Designing an antibody Fv against a Natrinema MarR family protein

One aspartate stood out on a helix of the target, a MarR family protein from Natrinema: two arginines and a histidine of the starting antibody converged on it. All structures here were computed rather than measured, as was every gain, loss or lack of change.

Target sequence: MSKKSEAESAASSTEEPRPLPEQRFHRLSDLSPSAKFVYKVLCDEGALTQDAITDRTLLPKRTVRYALAKLDQADLVEQRPCIRDARTQYYSPRPIERPDTE

Starting Fv: VH: QVQLVQSGAEVKKPGSSVKVSCKASGYTFTRYYINWVRQAPGQGLEWMGRVHPNAGVTDYAEKFKKRVTITADKSTSTAYMELSSLRSEDTAVYYCARLSRYLYGLDYWGQGTLVTVSS VL: EIVLTQSPDFQSVTPKEKVTITCSANSAIYSLYWYQQKPDQSPKLWVHGVSNLASGVPSRFSGSGSGTDFTLTINSLEAEDAATYYCHHYSSSTSTFGGGTKVEIK

Backbone model:
Amino acid sequence: MSKKSEAESAASSTEEPRPLPEQRFHRLSDLSPSAKFVYKVLCDEGALTQDAITDRTLLPKRTVRYALAKLDQADLVEQRPCIRDARTQYYSPRPIERPDTE
Amino acid sequence: QVQLVQSGAEVKKPGSSVKVSCKASGYTFTRYYINWVRQAPGQGLEWMGRVHPNAGVTDYAEKFKKRVTITADKSTSTAYMELSSLRSEDTAVYYCARLSRYLYGLDYWGQGTLVTVSS
Amino acid sequence: EIVLTQSPDFQSVTPKEKVTITCSANSAIYSLYWYQQKPDQSPKLWVHGVSNLASGVPSRFSGSGSGTDFTLTINSLEAEDAATYYCHHYSSSTSTFGGGTKVEIK
């Protein structure tokens, strides 16, 4: 990890801890069908840009933007800049875990 | 330290608009919804809406949907709430508050902005 | 659309006695939040996720409930607990507050 990355992590040391995978499962269950679909596509396809998600889901661009905002608030996605173009953002899913049904 | 600092008190005439600012510091502004909540004198808390600062995505309470606009400026880490067609019933303290990503509650609040609407 | 009804609107309680505040939803909800507000101050997050006390909240407070019925309890009222308490529900598209319960020391 570079010194810049460590400094940026230190500057954001007020960042909250992440919810558990079971908590993420519950949060996903509260989201719209389109947000769940975006999450499922990310689980199947891996890291994607917003434009790629739009292409894969055939959802309106505004709907994808709305879905990603809700997934981000729920900590269901991780957002990373593209190495070759920092303006381009990739979204990756964060794991969920179903509660025990027995 | 997480802080939300709001613009100062305002006195407005009926029919005009008000725009309240909420400047955030001490955290990654673009990762947290900013909510707007008002409180009329002697009354309870009333949720107005929220914005995701990175995406610009908003949700509005039905009561305010036609009169409120909530925005965010990423470059200044500042959220705004604009309420139009003001009435005397809009006299209230207006709060901004951050939605925690972990707790899912409103964990940090601005100091409040008193808006007085009188003729 | 979720509506939260708090009861009572106001209660005056002798120090060291138990305070019970209720919040009822018009349909089942998964989670509920509580805020404390003192005069001329911003609200403070008090309880999150129905029963989890926010940092710095005394252990004499407890939250409970499920479905449509939720309770905030102060086991033994202290002078500094005199305040107004609000329940709150967050959903993916909306948010709503209860009407508030003002607690005073008798």
């Amino acid at each position: 990890m570079s010194k810049k990355s460590e400094a940026e992590s230190a500057a954001s040391s007020t960042e909250e801890p992440r919810p558990l995978p079971e908590q993420r499962f519950h949060r996903l269950s509260d989201l719209s069908p389109s947000a769940k679909f975006v999450y499922k596509v990310l689980c199947d396809e891996g890291a994607l840009t917003q434009d790629a998600i739009t292409d894969r889901t055939l959802l309106p661009k505004r709907t994808v933007r709305y879905a990603l905002a809700k997934l981000d608030q729920a900590d269901l996605v991780e957002q990373r800049p593209c190495i070759r173009d920092a303006r381009t953002q990739y979204y990756s899913p964060r794991p969920i875990e179903r509660p025990d049904t027995e | 330290q997480v802080q939300l600092v709001q613009s100062g008190a305002e006195v407005k005439k009926p029919g005009s608009s008000v725009k309240v600012s909420c400047k955030a510091s001490g955290y990654t502004f673009t990762r947290y919804y900013i909510n707007w909540v008002r409180q009329a004198p002697g009354q309870g808390l009333e949720w107005m809406g929220r914005v995701h600062p990175n995406a610009g995505v908003t949700d509005y309470a039905e009561k305010f949907k036609k009169r409120v606009t909530i925005t965010a400026d990423k470059s200044t880490s500042t959220a705004y709430m604009e309420l139009s067609s003001l009435r005397s019933e809009d006299t209230a303290v207006y709060y901004c508050a951050r939605l925690s990503r972990y707790l899912y509650g409103l964990d940090y609040w601005g100091q409040g902005t008193l808006v007085t609407v009188s003729s | 659309e979720i509506v939260l009804t708090q009861s009572p609107d106001f209660q005056s309680v002798t120090p060291k006695e138990k305070v019970t505040i209720t919040c009822s939803a018009n349909s089942a909800i998964y989670s509920l939040y509580w805020y404390q507000q003192k005069p001329d101050q911003s609200p403070k997050l008090w309880v999150h996720g129905v029963s989890n006390l926010a940092s710095g909240v005394p252990s004499r407070f407890s939250g409970s409930g499920s479905g449509t019925d939720f309770t905030l309890t102060i086991n033994s009222l202290e002078a500094e607990d005199a305040a107004t308490y609000y329940c709150h529900h967050y959903s993916s598209s909306t948010s709503t507050f209860g009407g508030g319960t003002k607690v005073e020391i008798k």

The prefixes H: and L: mark the binder's heavy and light chains, and target residues have no prefix. Numbering runs sequentially along each chain. The aspartate, D72, met H:R31, H:H52 and H:R101. CDR-H2 lay along the same helix, while CDR-H3 reached across to R27 and the loop around E16.

1. H:R31→F + L:S93→F was predicted to bind more weakly than the starting design. In CDR-H1, the arginine's salt bridge to D72 gave way to a glancing contact with Q73. In CDR-L3, a serine that had grazed Y66 became a ring resting on S32. The new packing probably did not repay the lost charge pair.

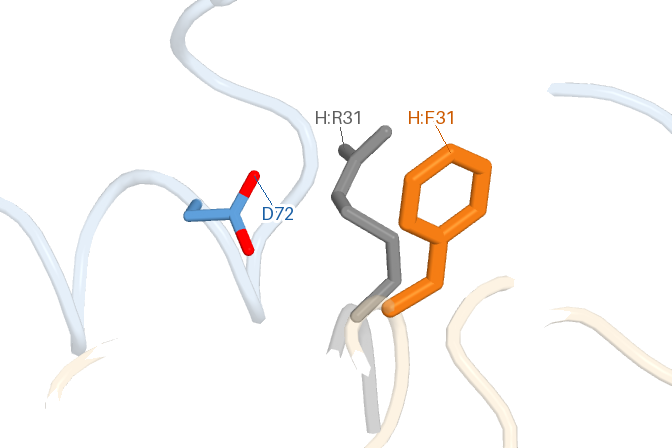
H:R31→F is shown beside D72, with the old side chain gray, the new one orange and the target blue. Dashes in these pictures mark polar contacts in a single prediction; the text counts only contacts that most of the models share.

2. H:Y27→L + H:Y104→Q was favored by the calculation and became the current lead. The CDR-H3 tyrosine had lain against R27, Q73 and A74, hydrogen bonding to the A74 backbone. Glutamine kept the R27 contact, and its flexible amide bonded to the Q73 backbone instead. Neither residue at H:27, in CDR-H1, held a steady target contact, but an indirect contribution could not be excluded.

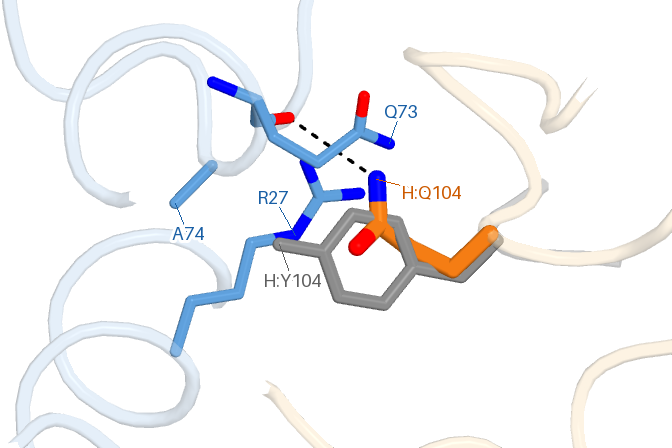
H:Y104→Q is shown with R27, Q73 and A74.

3. With H:Y32→D + H:T58→N, predicted binding was much weaker than for the current lead. In CDR-H1, H:32 exchanged faint contacts with E15 and E16 for one with Q73, while H:58 in CDR-H2 still only brushed Y66. Elsewhere, E16 lost its bonds to H:R98 and H:S100, perhaps because the added carboxylate repelled the acidic loop.

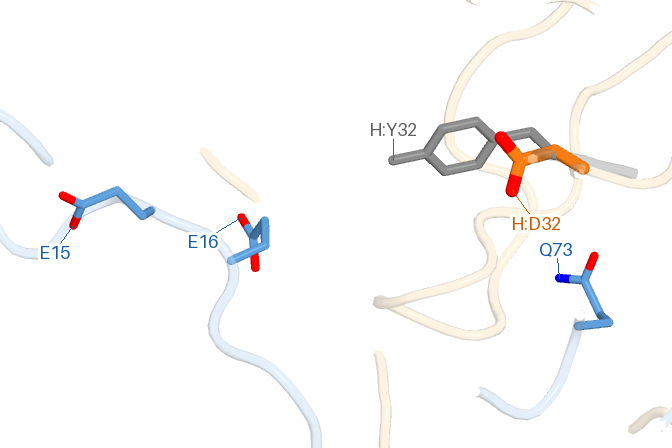
H:Y32→D appears with E15, E16 and Q73.

4. H:Y32→N + H:H52→N gave far lower predicted affinity. The CDR-H2 histidine had rested on A69 and hydrogen bonded to D72, whereas asparagine only skimmed A69. H:32 again drifted toward Q73, and the backbones of H:R101 and H:Y102 released E16. As asparagine is neutral, losing the H:Y32 ring may have mattered in both variants, though neither isolated it.

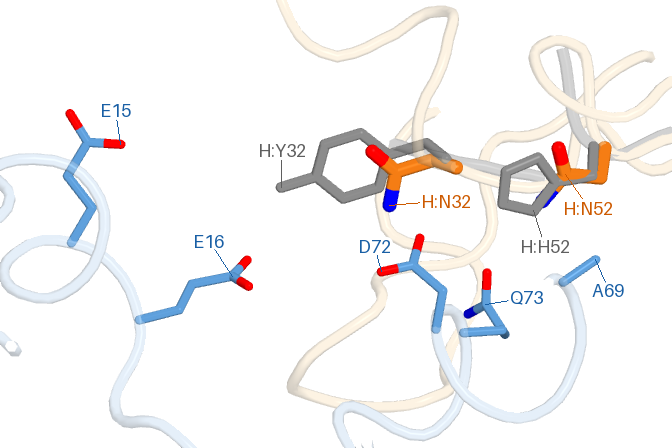
H:Y32→N + H:H52→N is drawn with E15, E16, A69, D72 and Q73.

5. H:R50→E was predicted to bind more tightly and was carried forward. This CDR-H2 arginine had held a positive charge close to K70, and glutamate formed a salt bridge there instead. Turning repulsion into attraction is the likely explanation, and it apparently outweighed the lost hydrogen bond between H:Y33 and K70.

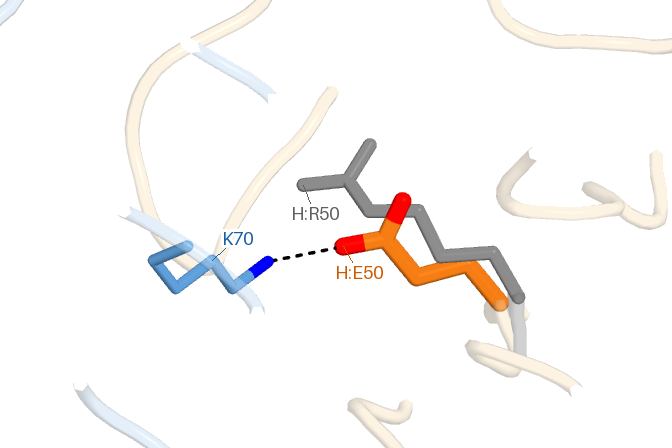
H:R50→E is shown beside K70.

6. H:Q104→Y left predicted binding about the same, and the current lead kept glutamine. The restored tyrosine covered R27, Q73 and A74 but lacked the hydrogen bond to the Q73 backbone. Broader packing seemed to balance one polar contact, which cautions against crediting glutamine alone for variant 2.

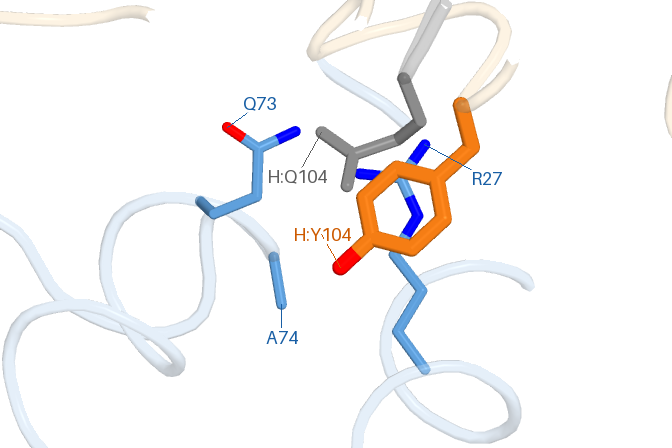
H:Q104→Y appears with R27, Q73 and A74.

7. The calculation disfavored H:N54→Y + H:Q104→Y. In CDR-H2, an asparagine that scarcely reached Q79 became a ring lying on the strand residues Q79 and Q89. H:Y104 made the same trade as before, and the H:Y102 backbone lost its bond to E16. These contacts did not settle which mutation was responsible.

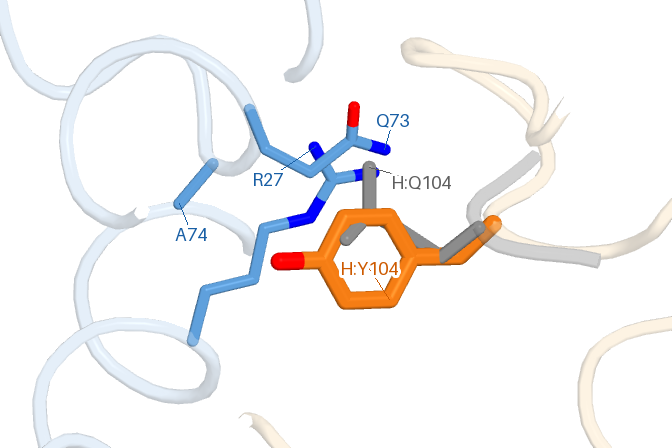
The H:Q104→Y mutation is drawn with R27, Q73 and A74.

8. H:G26→T + H:L99→F was predicted to bind far more weakly. Phenylalanine in CDR-H3 kept leucine's packing against Q73 and added a backbone hydrogen bond, while threonine in CDR-H1 lost a marginal contact with T14. However, H:V57 left A69 and H:R101 lost its bond to E16. Either the bulkier ring or the loss of a flexible glycine may have shifted the loops.

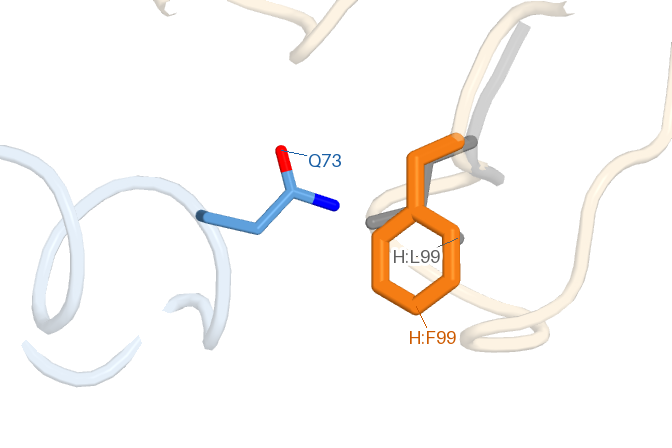
H:L99→F is shown beside Q73.

9. For H:E50→D, predicted affinity was much lower. Aspartate carried the same charge on a side chain one methylene shorter, and the K70 salt bridge dwindled to a faint contact. H:R31 also switched from D72 to E15. Reach therefore seemed to matter along with charge.

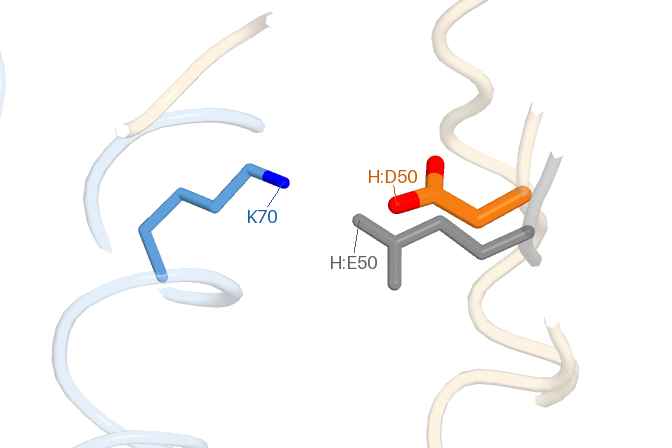
H:E50→D appears with K70.

10. H:Q104→K was strongly disfavored by the calculation. Glutamine's packing against R27 and bond to Q73 were replaced by a positive charge near R27. Repulsion plausibly outweighed new polar contacts elsewhere, consistent with this position accepting both neutral residues tried.

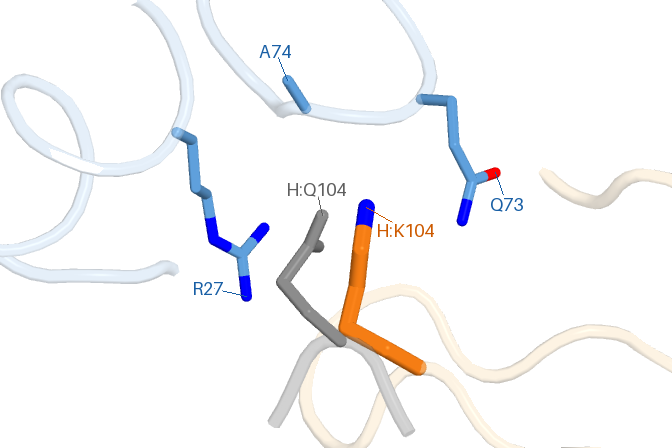
H:Q104→K is drawn with R27, Q73 and A74.

11. With H:N54→Y + L:Y30→L, predicted binding was stronger, and both mutations entered the current lead. Where asparagine had only grazed Q79, tyrosine lay against it and made a hydrogen bond absent from variant 7. L:30, in CDR-L1, had no steady target contact before or after. The Q79 bond may have helped, but the tyrosine's value appeared to depend on its accompanying mutation.

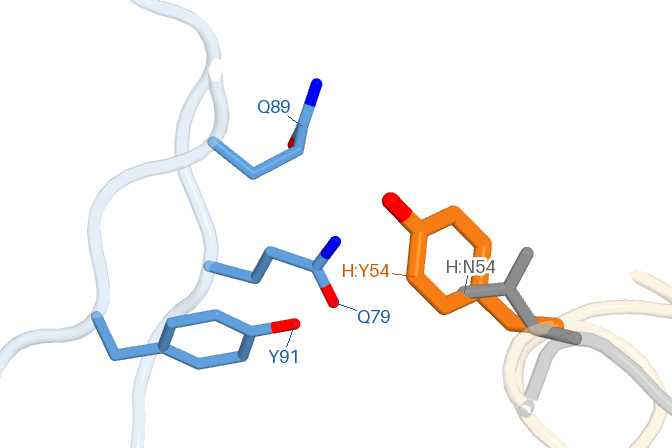
H:N54→Y is shown with Q79, Q89 and Y91.

12. H:Y54→I + H:R101→L had far lower predicted affinity. The complex could not be modelled reliably, so its new contacts were unknown. The tyrosine had held Q79, and the CDR-H3 arginine had formed salt bridges with both D72 and D75. Hydrocarbon side chains could supply none of those polar interactions.

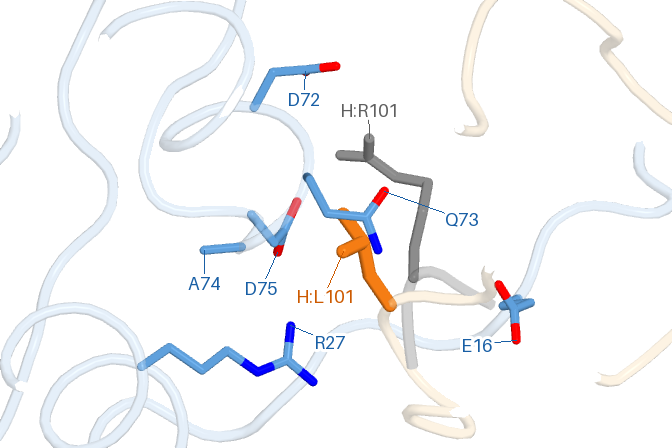
H:R101→L is laid onto the earlier design's pose, with E16, R27, D72, Q73, A74 and D75.

13. The calculation strongly disfavored H:V57→Y. The CDR-H2 valine had sat against R65 and Y66, and tyrosine added packing with A69 and a hydrogen bond to R65. Yet H:H52 lost its bond to D72, and H:Y54 lost its hold on Q79. The large ring probably gained its contacts by displacing its neighbors.

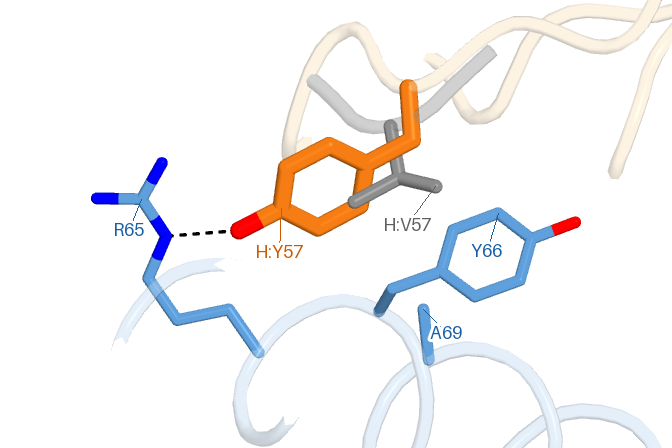
H:V57→Y appears with R65, Y66 and A69.

14. Predicted binding was much weaker for H:G26→R + H:S100→R. H:26 remained without a steady partner. In CDR-H3, arginine replaced serine's hydrogen bond to E16 with a salt bridge and packing. Despite that pairing, H:R101 lost its bond to E16, H:H52 its bond to D72, and H:Y54 its packing with Q79. The arginine may have crowded the site, although losing the glycine could also have contributed.

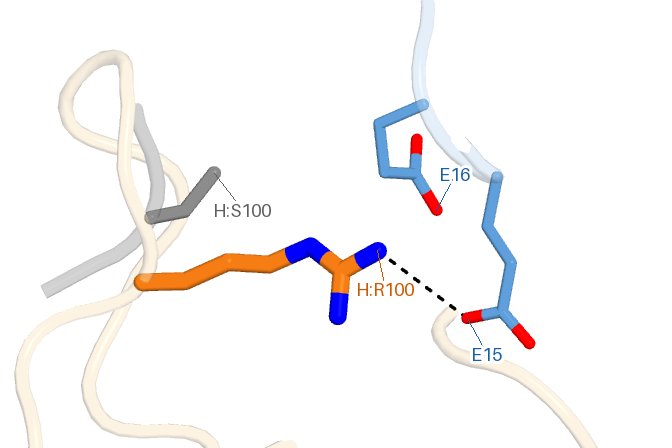
H:S100→R is drawn with E15 and E16.

15. H:Y54→I was predicted to bind far more weakly. Isoleucine, shorter and lacking a hydroxyl, kept neither the packing nor the hydrogen bond with Q79. The bonds from H:H52 to D72 and H:R98 to E16 also disappeared. Variant 12 therefore could not be blamed solely on losing H:R101.

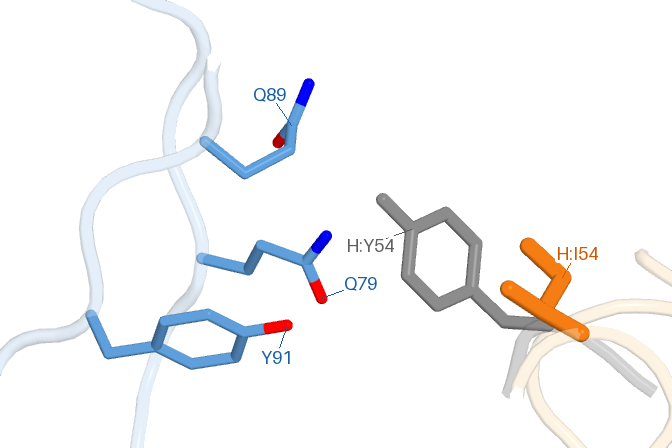
H:Y54→I is shown with Q79, Q89 and Y91.

16. H:Y33→D + H:Y102→F lowered predicted affinity. In CDR-H3, phenylalanine preserved tyrosine's backbone bonds and its packing along E16, P17, R18 and P19. In CDR-H1, aspartate retained Q73 but gave up the ring's contacts with A69 and K70, making it the likelier cause. H:Y54 also lost its hydrogen bond to Q79.

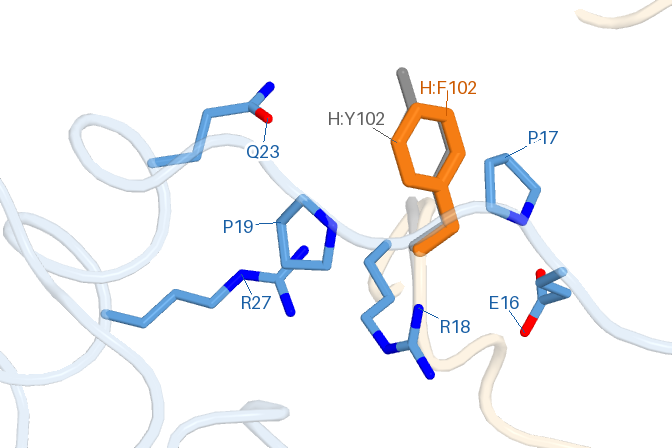
H:Y102→F appears with E16, P17, R18, P19, Q23 and R27.

The best design overall was variant 11, which carried H:Y27→L + H:R50→E + H:N54→Y + H:Y104→Q + L:Y30→L. Its interface was modelled with confidence, and its predicted binding was far stronger than that of the starting Fv.

Final Fv: VH: QVQLVQSGAEVKKPGSSVKVSCKASGLTFTRYYINWVRQAPGQGLEWMGEVHPYAGVTDYAEKFKKRVTITADKSTSTAYMELSSLRSEDTAVYYCARLSRYLQGLDYWGQGTLVTVSS VL: EIVLTQSPDFQSVTPKEKVTITCSANSAILSLYWYQQKPDQSPKLWVHGVSNLASGVPSRFSGSGSGTDFTLTINSLEAEDAATYYCHHYSSSTSTFGGGTKVEIK

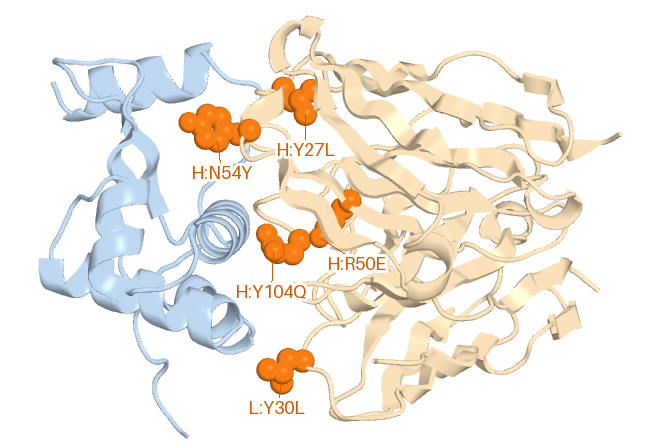
The whole final complex is shown with the target pale blue, the binder pale orange and the side chains that differ from the start as orange spheres.

Against this target, the predictions favored matched charges along the helix. The clearest preference was for glutamate at H:50, long enough to join H:D59 in pairing with K70. They also favored designs that kept H:R31 and H:H52 at D72, and H:R101 spanning D72 and D75. Aromatic rings supplied much of the packing: H:Y33 on the helix, H:Y54 at Q79 and H:Y102 along the proline-containing loop. Compact valine suited H:57, and neutral glutamine or tyrosine suited H:104.

The calculation disfavored positive charge beside K70 or R27, a shorter acid at H:50, isoleucine at H:54 and tyrosine at H:57. Paired mutations suggested, less firmly, keeping H:G26 and H:Y32 and avoiding extra bulk at H:99 and H:100. Larger side chains that gained contacts while their neighbors lost several were repeatedly predicted to weaken binding.